The target is the bacterial transcriptional regulator MraZ.

Target sequence: MFLGTHEHTIDEKGRLAIPARFRAELAGGMVVTRGFDRCLLIFPLPFWSDLTRRVSALSLTDEDARMLRRLLFANASEQEMDRQGRILLPQSLRENVDLADQAVVVGLDTFIEVWAPDRWREIEERLASQGPRFDEQMRKLGI

Starting nanobody, numbered sequentially along the chain: EVQLVESGGGLVQAGGSLRLSCVASGITYSLDFMAWYRQPPGNERDWVATIFGDDTFYADSVKGRFTVSRDNAKNTLYLQMNSLEPEDTATYYCWDLFGDIWGQGTLVTVSS

Predicted complex (target, then binder):
């Protein structure tokens, strides 16, 4: 379970420290890939393996199923933490999402997002503007 | 707890249209990796469509007739089904790829 928002630096070699509370679930390895909304995604390796099995079961005769598999696998990079709990973010991935020397690491229960700070600020602003609507939606769901 | 609830199914004549909805319940929920599957009577679940970020993907059997979309403000995934055929008869399920969570399904019956 990955929770919360963590601000970390990326060093000049492109290494990002994994938040200490996330490290136990990532100790067996992880996959870093390009996400949606201009962020990176980090999956624990067991989760990634289950995800790829589900996607690989799609028909090879469907053109879009083949394209979906290319999008998932072509941008993926398997990583392991070093002794200081850091991973190398490949330069191409960092450039795709405008990561420089600062990152916002966001836990989303089963996976992690990594954002450039100014892009995460845009997301935070959107979330804040939707607060009253979120409360209303929760009441409609009986919560 | 995150739950998915499908709705919008029903009986429709061939050539008709339906729009299915899948409402996600939870405090924080991402609709960036969502899919529709369908299970015809007596058969296995078949993939129908996937949203992957800003991209959409369709099974060849529904491409051009079905459109998947989302409304993040309402935490709702949609499947617009046009030009329905009797072979589209199935229980339709939405699926959250990240949470590996399935909805309860909504039945679509297309009569000839």
């Amino acid at each position: 379970m990955f929770l919360g928002t963590h601000e970390h630096t990326i060093d000049e070699k492109g290494r990002l420290a994994i938040p200490a509370r996330f490290r136990a679930e990532l100790a067996g390895g992880m996959v870093v890939t390009r996400g949606f909304d201009r962020c990176l995604l980090i999956f624990p390796l067991p989760f990634w393996s289950d995800l790829t099995r589900r996607v690989s079961a799609l028909s090879l005769t469907d053109e879009d199923a083949r394209m979906l598999r290319r999008l998932l696998f072509a941008n993926a990079s398997e990583q392991e933490m070093d002794r200081q709990g850091r991973i190398l973010l490949p330069q191409s991935l960092r450039e795709n999402v405008d990561l420089a020397d600062q990152a916002v690491v966001v836990g989303l229960d089963t996976f992690i997002e990594v954002w450039a700070p100014d892009r995460w600020r845009e997301i935070e602003e959107r979330l804040a503007s939707q607060g009253p609507r979120f409360d209303e939606q929760m009441r409609k769901l009986g919560i | 707890e995150v739950q998915l609830v499908e709705s919008g199914g029903g009986l429709v004549q061939a050539g008709g249209s339906l729009r299915l909805s899948c409402v996600a319940s939870g405090i924080t929920y991402s609709l960036d990796f969502m899919a529709w599957y369908r299970q015809p009577p007596g058969n296995e679940r078949d993939w129908v469509a996937t949203i992957f970020g800003d991209d959409t993907f369709y099974a060849d059997s529904v491409k051009g007739r079905f459109t998947v979309s989302r409304d993040n403000a309402k935490n709702t995934l949609y499947l617009q089904m046009n030009s329905l055929e009797p072979e589209d008869t199935a229980t339709y399920y939405c699926w959250d790829l990240f949470g590996d969570i399935w909805g309860q399904g909504t039945l679509v019956t297309v009569s000839s």

Every structure and every effect on binding described here comes from computation, with nothing measured in an experiment.

The first round makes the mutation F57->V in the binder's CDR2, and predicted affinity decreases. The phenylalanine ring rests against the target's D64, M67, L68 and L71, a largely hydrophobic stretch of helix. With valine, the binder cannot be placed reliably on the target. Valine is also hydrophobic, but it is short and probably cannot cover the same surface. The starting nanobody remains the best design so far.

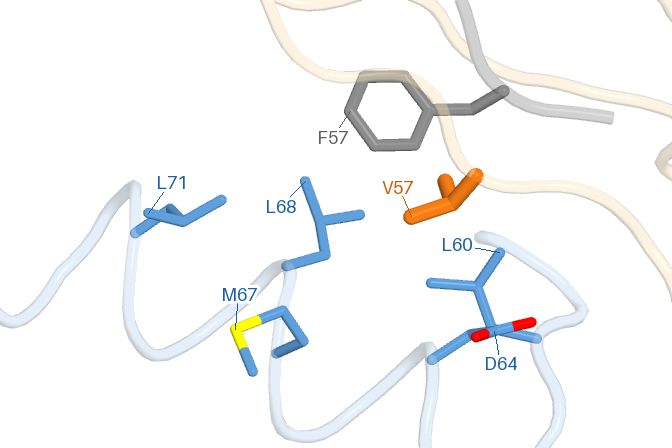
F57->V beside the target's L60, D64, M67, L68 and L71, with the old side chain gray, the new one orange and target residues blue. Each close-up shows one of several predicted models, with close polar atoms joined by dashes; the text follows the consensus of the predictions, so the two can differ.

Next comes F98->L in CDR3, which brings a large increase in predicted affinity. The phenylalanine sits among the target's F36, L41, F43, F47 and F111. Leucine keeps the contacts with these aromatic rings and trades L41 for L51. The binder's F33 also reaches target L51, while binder L97 leaves it, and the salt bridge from binder D100 to target R54 is lost. A smaller, more flexible hydrophobic side chain may settle more easily into this cluster. This variant becomes the best design so far, and L98 is carried forward.

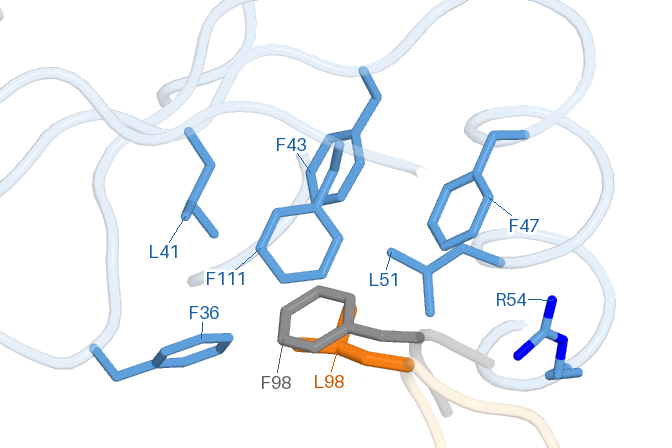
F98->L among the target's F36, L41, F43, F47, L51, R54 and F111.

With T50->K in CDR2, predicted affinity decreases sharply. Threonine lies against the target's L68, whereas the lysine variant has no dependable binding arrangement. A long, charged side chain is plausibly hard to accommodate where a small one meets a leucine, so T50 stays.

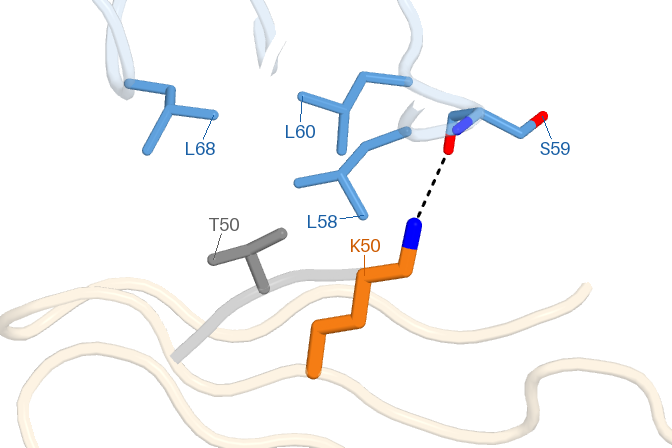
T50->K with the target's L58, S59, L60 and L68.

The CDR1 mutation I27->M leaves predicted affinity about the same. In the best design so far, the isoleucine touches the target's M138, and methionine finds no consistent partner. Losing this contact at no apparent cost suggests that it contributes little. The mutation is not adopted.

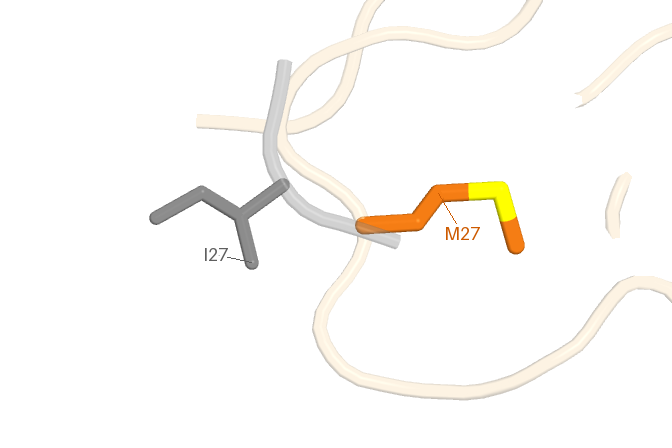
I27->M, with the old binder laid onto the new pose and no target residue near enough to draw.

A59->V, in CDR2, decreases predicted affinity. Alanine and valine both only graze the target's D62. Elsewhere, binder W47 loses its contact with target D64, although the salt bridge from binder D100 to target R54 returns. The branched side chain adds no useful contact and may disturb the way its neighbours meet the target, so alanine is retained.

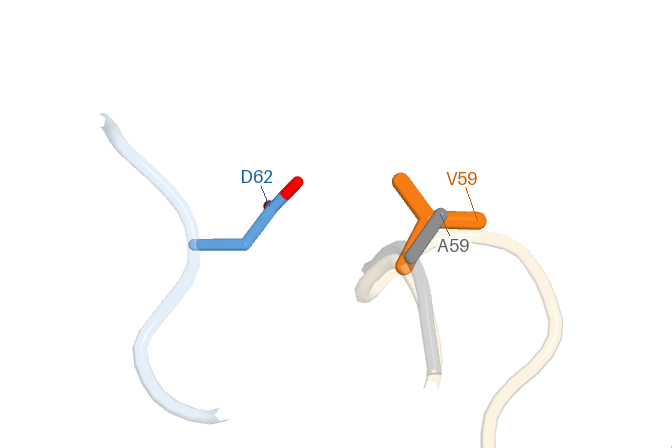
A59->V next to the target's D62.

Changing the CDR3 aspartate by D100->L causes a large decrease in predicted affinity. The aspartate lies against the target's R54, and the leucine variant yields no trustworthy complex. Although the salt bridge is absent from the model of the best design so far, a negative charge beside this arginine probably still helps, and leucine cannot supply one. D100 is kept.

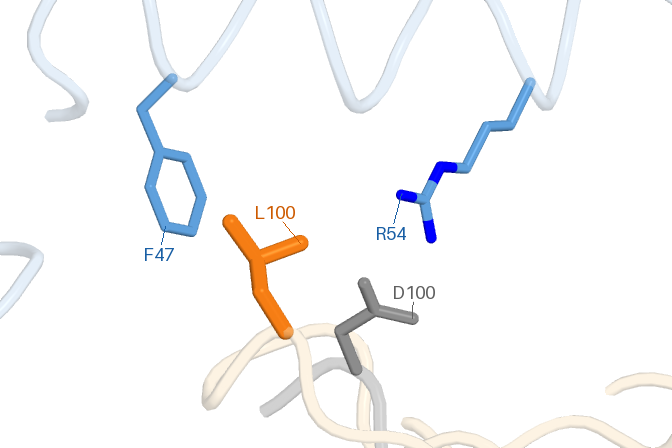
D100->L with the target's F47 and R54.

Position 50 changes again with T50->L, and predicted affinity decreases steeply. Leucine touches the target's L68 just as threonine does, but the binder shifts on the target. Binder I27, F33 and F52 lose their contacts with target M138, L51 and L71, respectively, while binder L97 regains L51. Since both lysine and leucine fare badly, size is a likelier shared problem than charge. Matching a hydrophobic partner is of little use if the extra bulk displaces the rest of the interface.

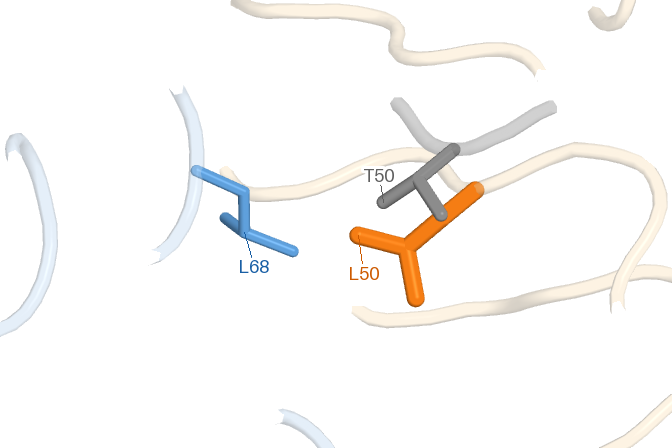
T50->L against the target's L68.

For D100->Y, the result is a large decrease in predicted affinity. Tyrosine still lies against the target's R54, but binder L98 loses target F36 and L51, and binder I27 loses target M138. An aromatic ring can pair with an arginine, yet here it seems to unsettle the neighbouring hydrophobic contacts. Both replacements at position 100 add bulk and remove the charge, so either feature could explain the advantage of aspartate.

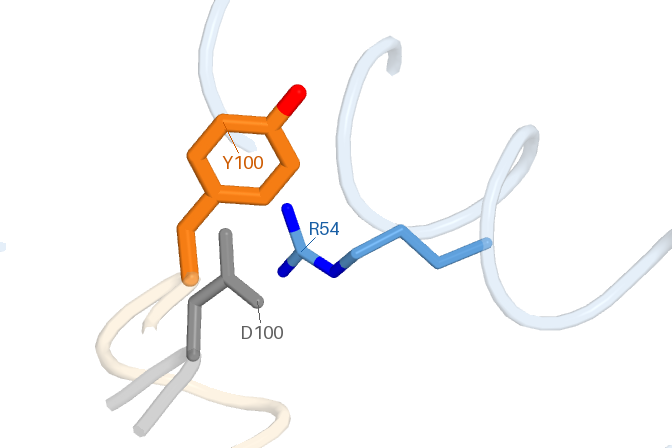
D100->Y beside the target's R54.

The CDR2 mutation G53->S decreases predicted affinity by a wide margin. Glycine only brushes the target's F36, and serine makes fuller contact with it. The salt bridge from binder D100 to target R54 also forms, but binder D54 now sits close to target D37, bringing negative charges together. That repulsion may contribute, or the loop may need a backbone shape that glycine adopts most easily. Added contacts do not guarantee a better design, and G53 stays.

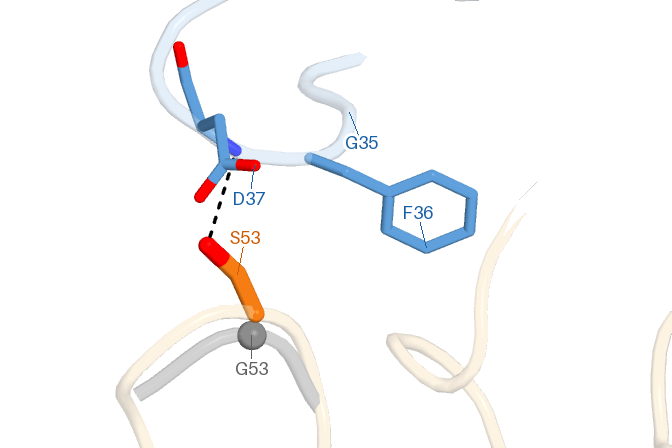
G53->S with the target's G35, F36 and D37.

At the same position, G53->F also produces a large decrease in predicted affinity. The light touch of glycine on the target's F36 gives way to a complex that cannot be modelled with confidence. Pairing aromatic rings might look attractive, but the serine result already suggests little tolerance for a side chain here.

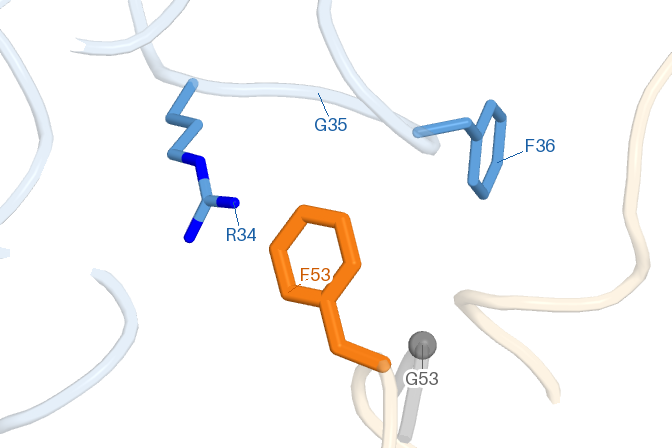
G53->F with the target's R34, G35 and F36.

Back in CDR3, L98->E decreases predicted affinity severely. Leucine is surrounded by the target's F36, F43, F47, L51 and F111, and with glutamate no convincing arrangement emerges. Burying a carboxylate among these residues would strip away its water while offering little in return. Taken together, the variants at position 98 point to a hydrophobic site that suits leucine better than the larger phenylalanine.

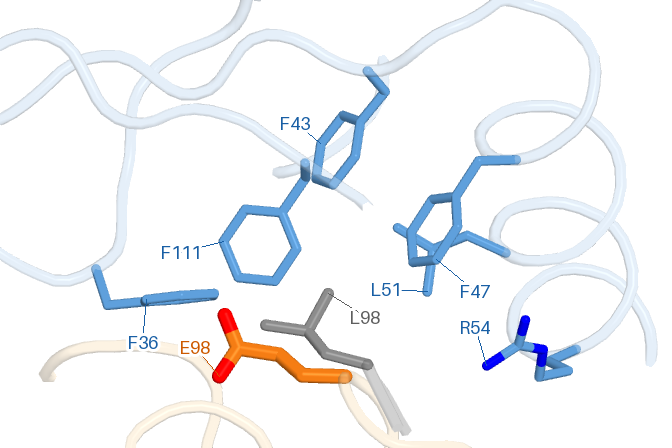
L98->E, with the variant laid onto the earlier design's pose, among the target's F36, F43, F47, L51, R54 and F111.

With G26->K in CDR1, predicted affinity shows a large decrease. Glycine skims the target's Q137 and L141, while lysine skims F134 instead. Binder I27 gains a contact with target F134, and binder D100 forms its salt bridge with target R54. These changes do not explain the loss. The best design so far keeps its glycine.

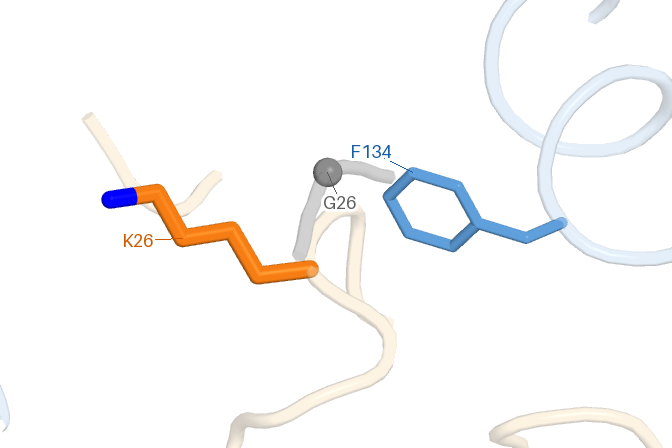
G26->K near the target's F134, with the old binder laid onto the new pose.

A59->L decreases predicted affinity greatly. Alanine makes only glancing contact with the target's D62, and the leucine variant has no reliable placement. The order of alanine, then valine, then leucine follows side-chain size, which suggests that space is limited here. A residue can matter even when it hardly meets the target.

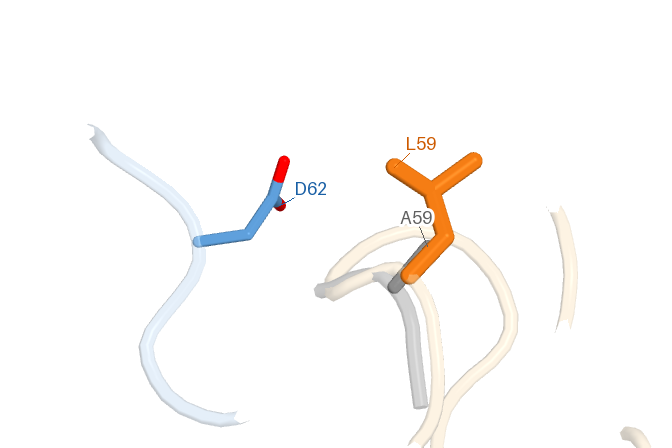
A59->L next to the target's D62.

The mutation G53->W leads to a steep decrease in predicted affinity. Where glycine just reaches the target's F36, tryptophan leaves the binding arrangement unresolved. A small polar residue and both aromatic ones have now fared much worse at this position, consistent with a need for glycine's minimal size or its backbone freedom.

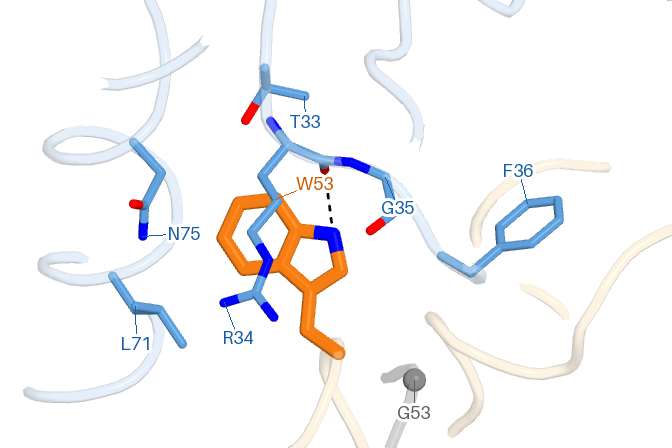
G53->W with the target's T33, R34, G35, F36, L71 and N75.

After Y29->E in CDR1, predicted affinity is essentially unchanged. Glutamate keeps the contact that tyrosine makes with the target's L108, but brings a negative charge near target E113. The salt bridge between binder D100 and target R54 also appears. These effects may offset each other, or position 29 may simply contribute little. The mutation is not carried forward.

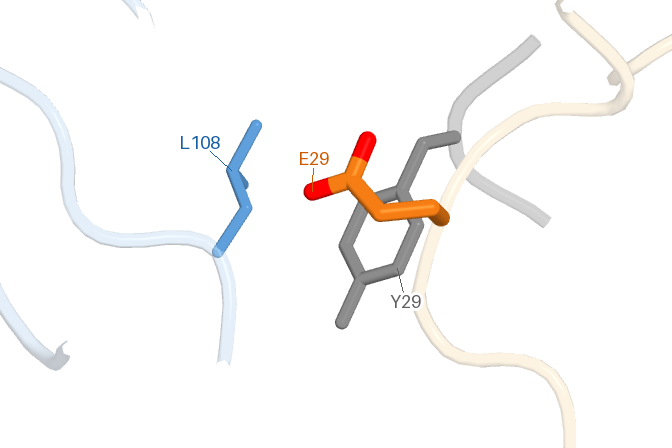
Y29->E beside the target's L108.

G26->F likewise leaves predicted affinity about where it was. Glycine's faint contacts with the target's Q137 and L141 disappear, and phenylalanine has no steady partner. Binder I27 moves from target M138 to F134 and Q137, and binder D100 again pairs with target R54. Since a large ring is tolerated, bulk alone cannot account for the lysine result, and charge may matter more. G26 remains in place.

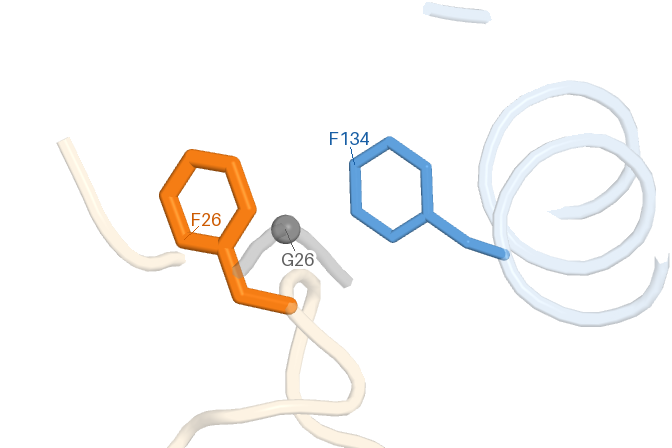
G26->F near the target's F134, with the old binder laid onto the new pose.

With G99->R in CDR3, predicted affinity increases. Neither glycine nor arginine makes a lasting contact with the target. Elsewhere, the binder's framework residues Y37 and W47 gain contacts with target L58 and S59, respectively, and binder D100 forms its salt bridge with target R54, while binder I27 loses target M138. The effect is probably indirect, perhaps through a change in the shape or flexibility of CDR3. The salt bridge alone is an unlikely explanation, because it also appears in variants that fare no better or worse. This variant becomes the best design so far.

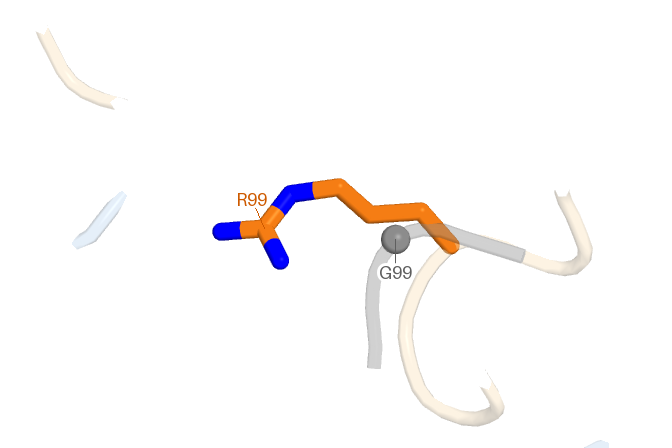
G99->R, with no target residue near enough to draw.

The best design overall combines F98->L and G99->R. Its predicted affinity is much higher than that of the starting nanobody, and its modelled interface is moderately confident.

Final sequence: EVQLVESGGGLVQAGGSLRLSCVASGITYSLDFMAWYRQPPGNERDWVATIFGDDTFYADSVKGRFTVSRDNAKNTLYLQMNSLEPEDTATYYCWDLLRDIWGQGTLVTVSS

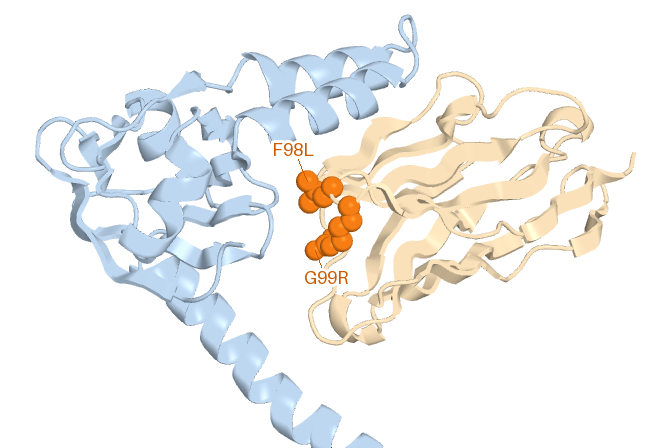
The whole final complex, with the target pale blue, the binder pale orange and the side chains that differ from the start as orange spheres.

For MraZ, the predictions favor a binder that covers two neighbouring hydrophobic areas. The target's cluster of F36, F43, L51 and F111 takes leucine at binder position 98 in preference to phenylalanine or glutamate. The helical surface around target M67, L68, L71 and L72 is covered by binder F52 and F57, with the ring at 57 preferred to valine and a compact threonine at 50. Binder F33 spans the two areas.

Polar contacts border this core. Target R54 is best served by aspartate at binder position 100, and it also meets binder W95 and the backbone of L97. Binder K63 pairs with target E63 and D64, the backbones of binder Y58 and D60 hydrogen-bond to target D64 and D62, and binder W47 lies along target L58 to A65. Of these residues, only D100 is tested by mutation. Arginine at binder position 99 is favored over glycine, apparently for an indirect reason.

The predictions argue against enlarging binder T50, G53 or A59, placing a negative charge at 98, replacing D100 with a bulky neutral residue, or putting lysine at 26. Binder positions 27 and 29 tolerate the changes tried but gain nothing from them.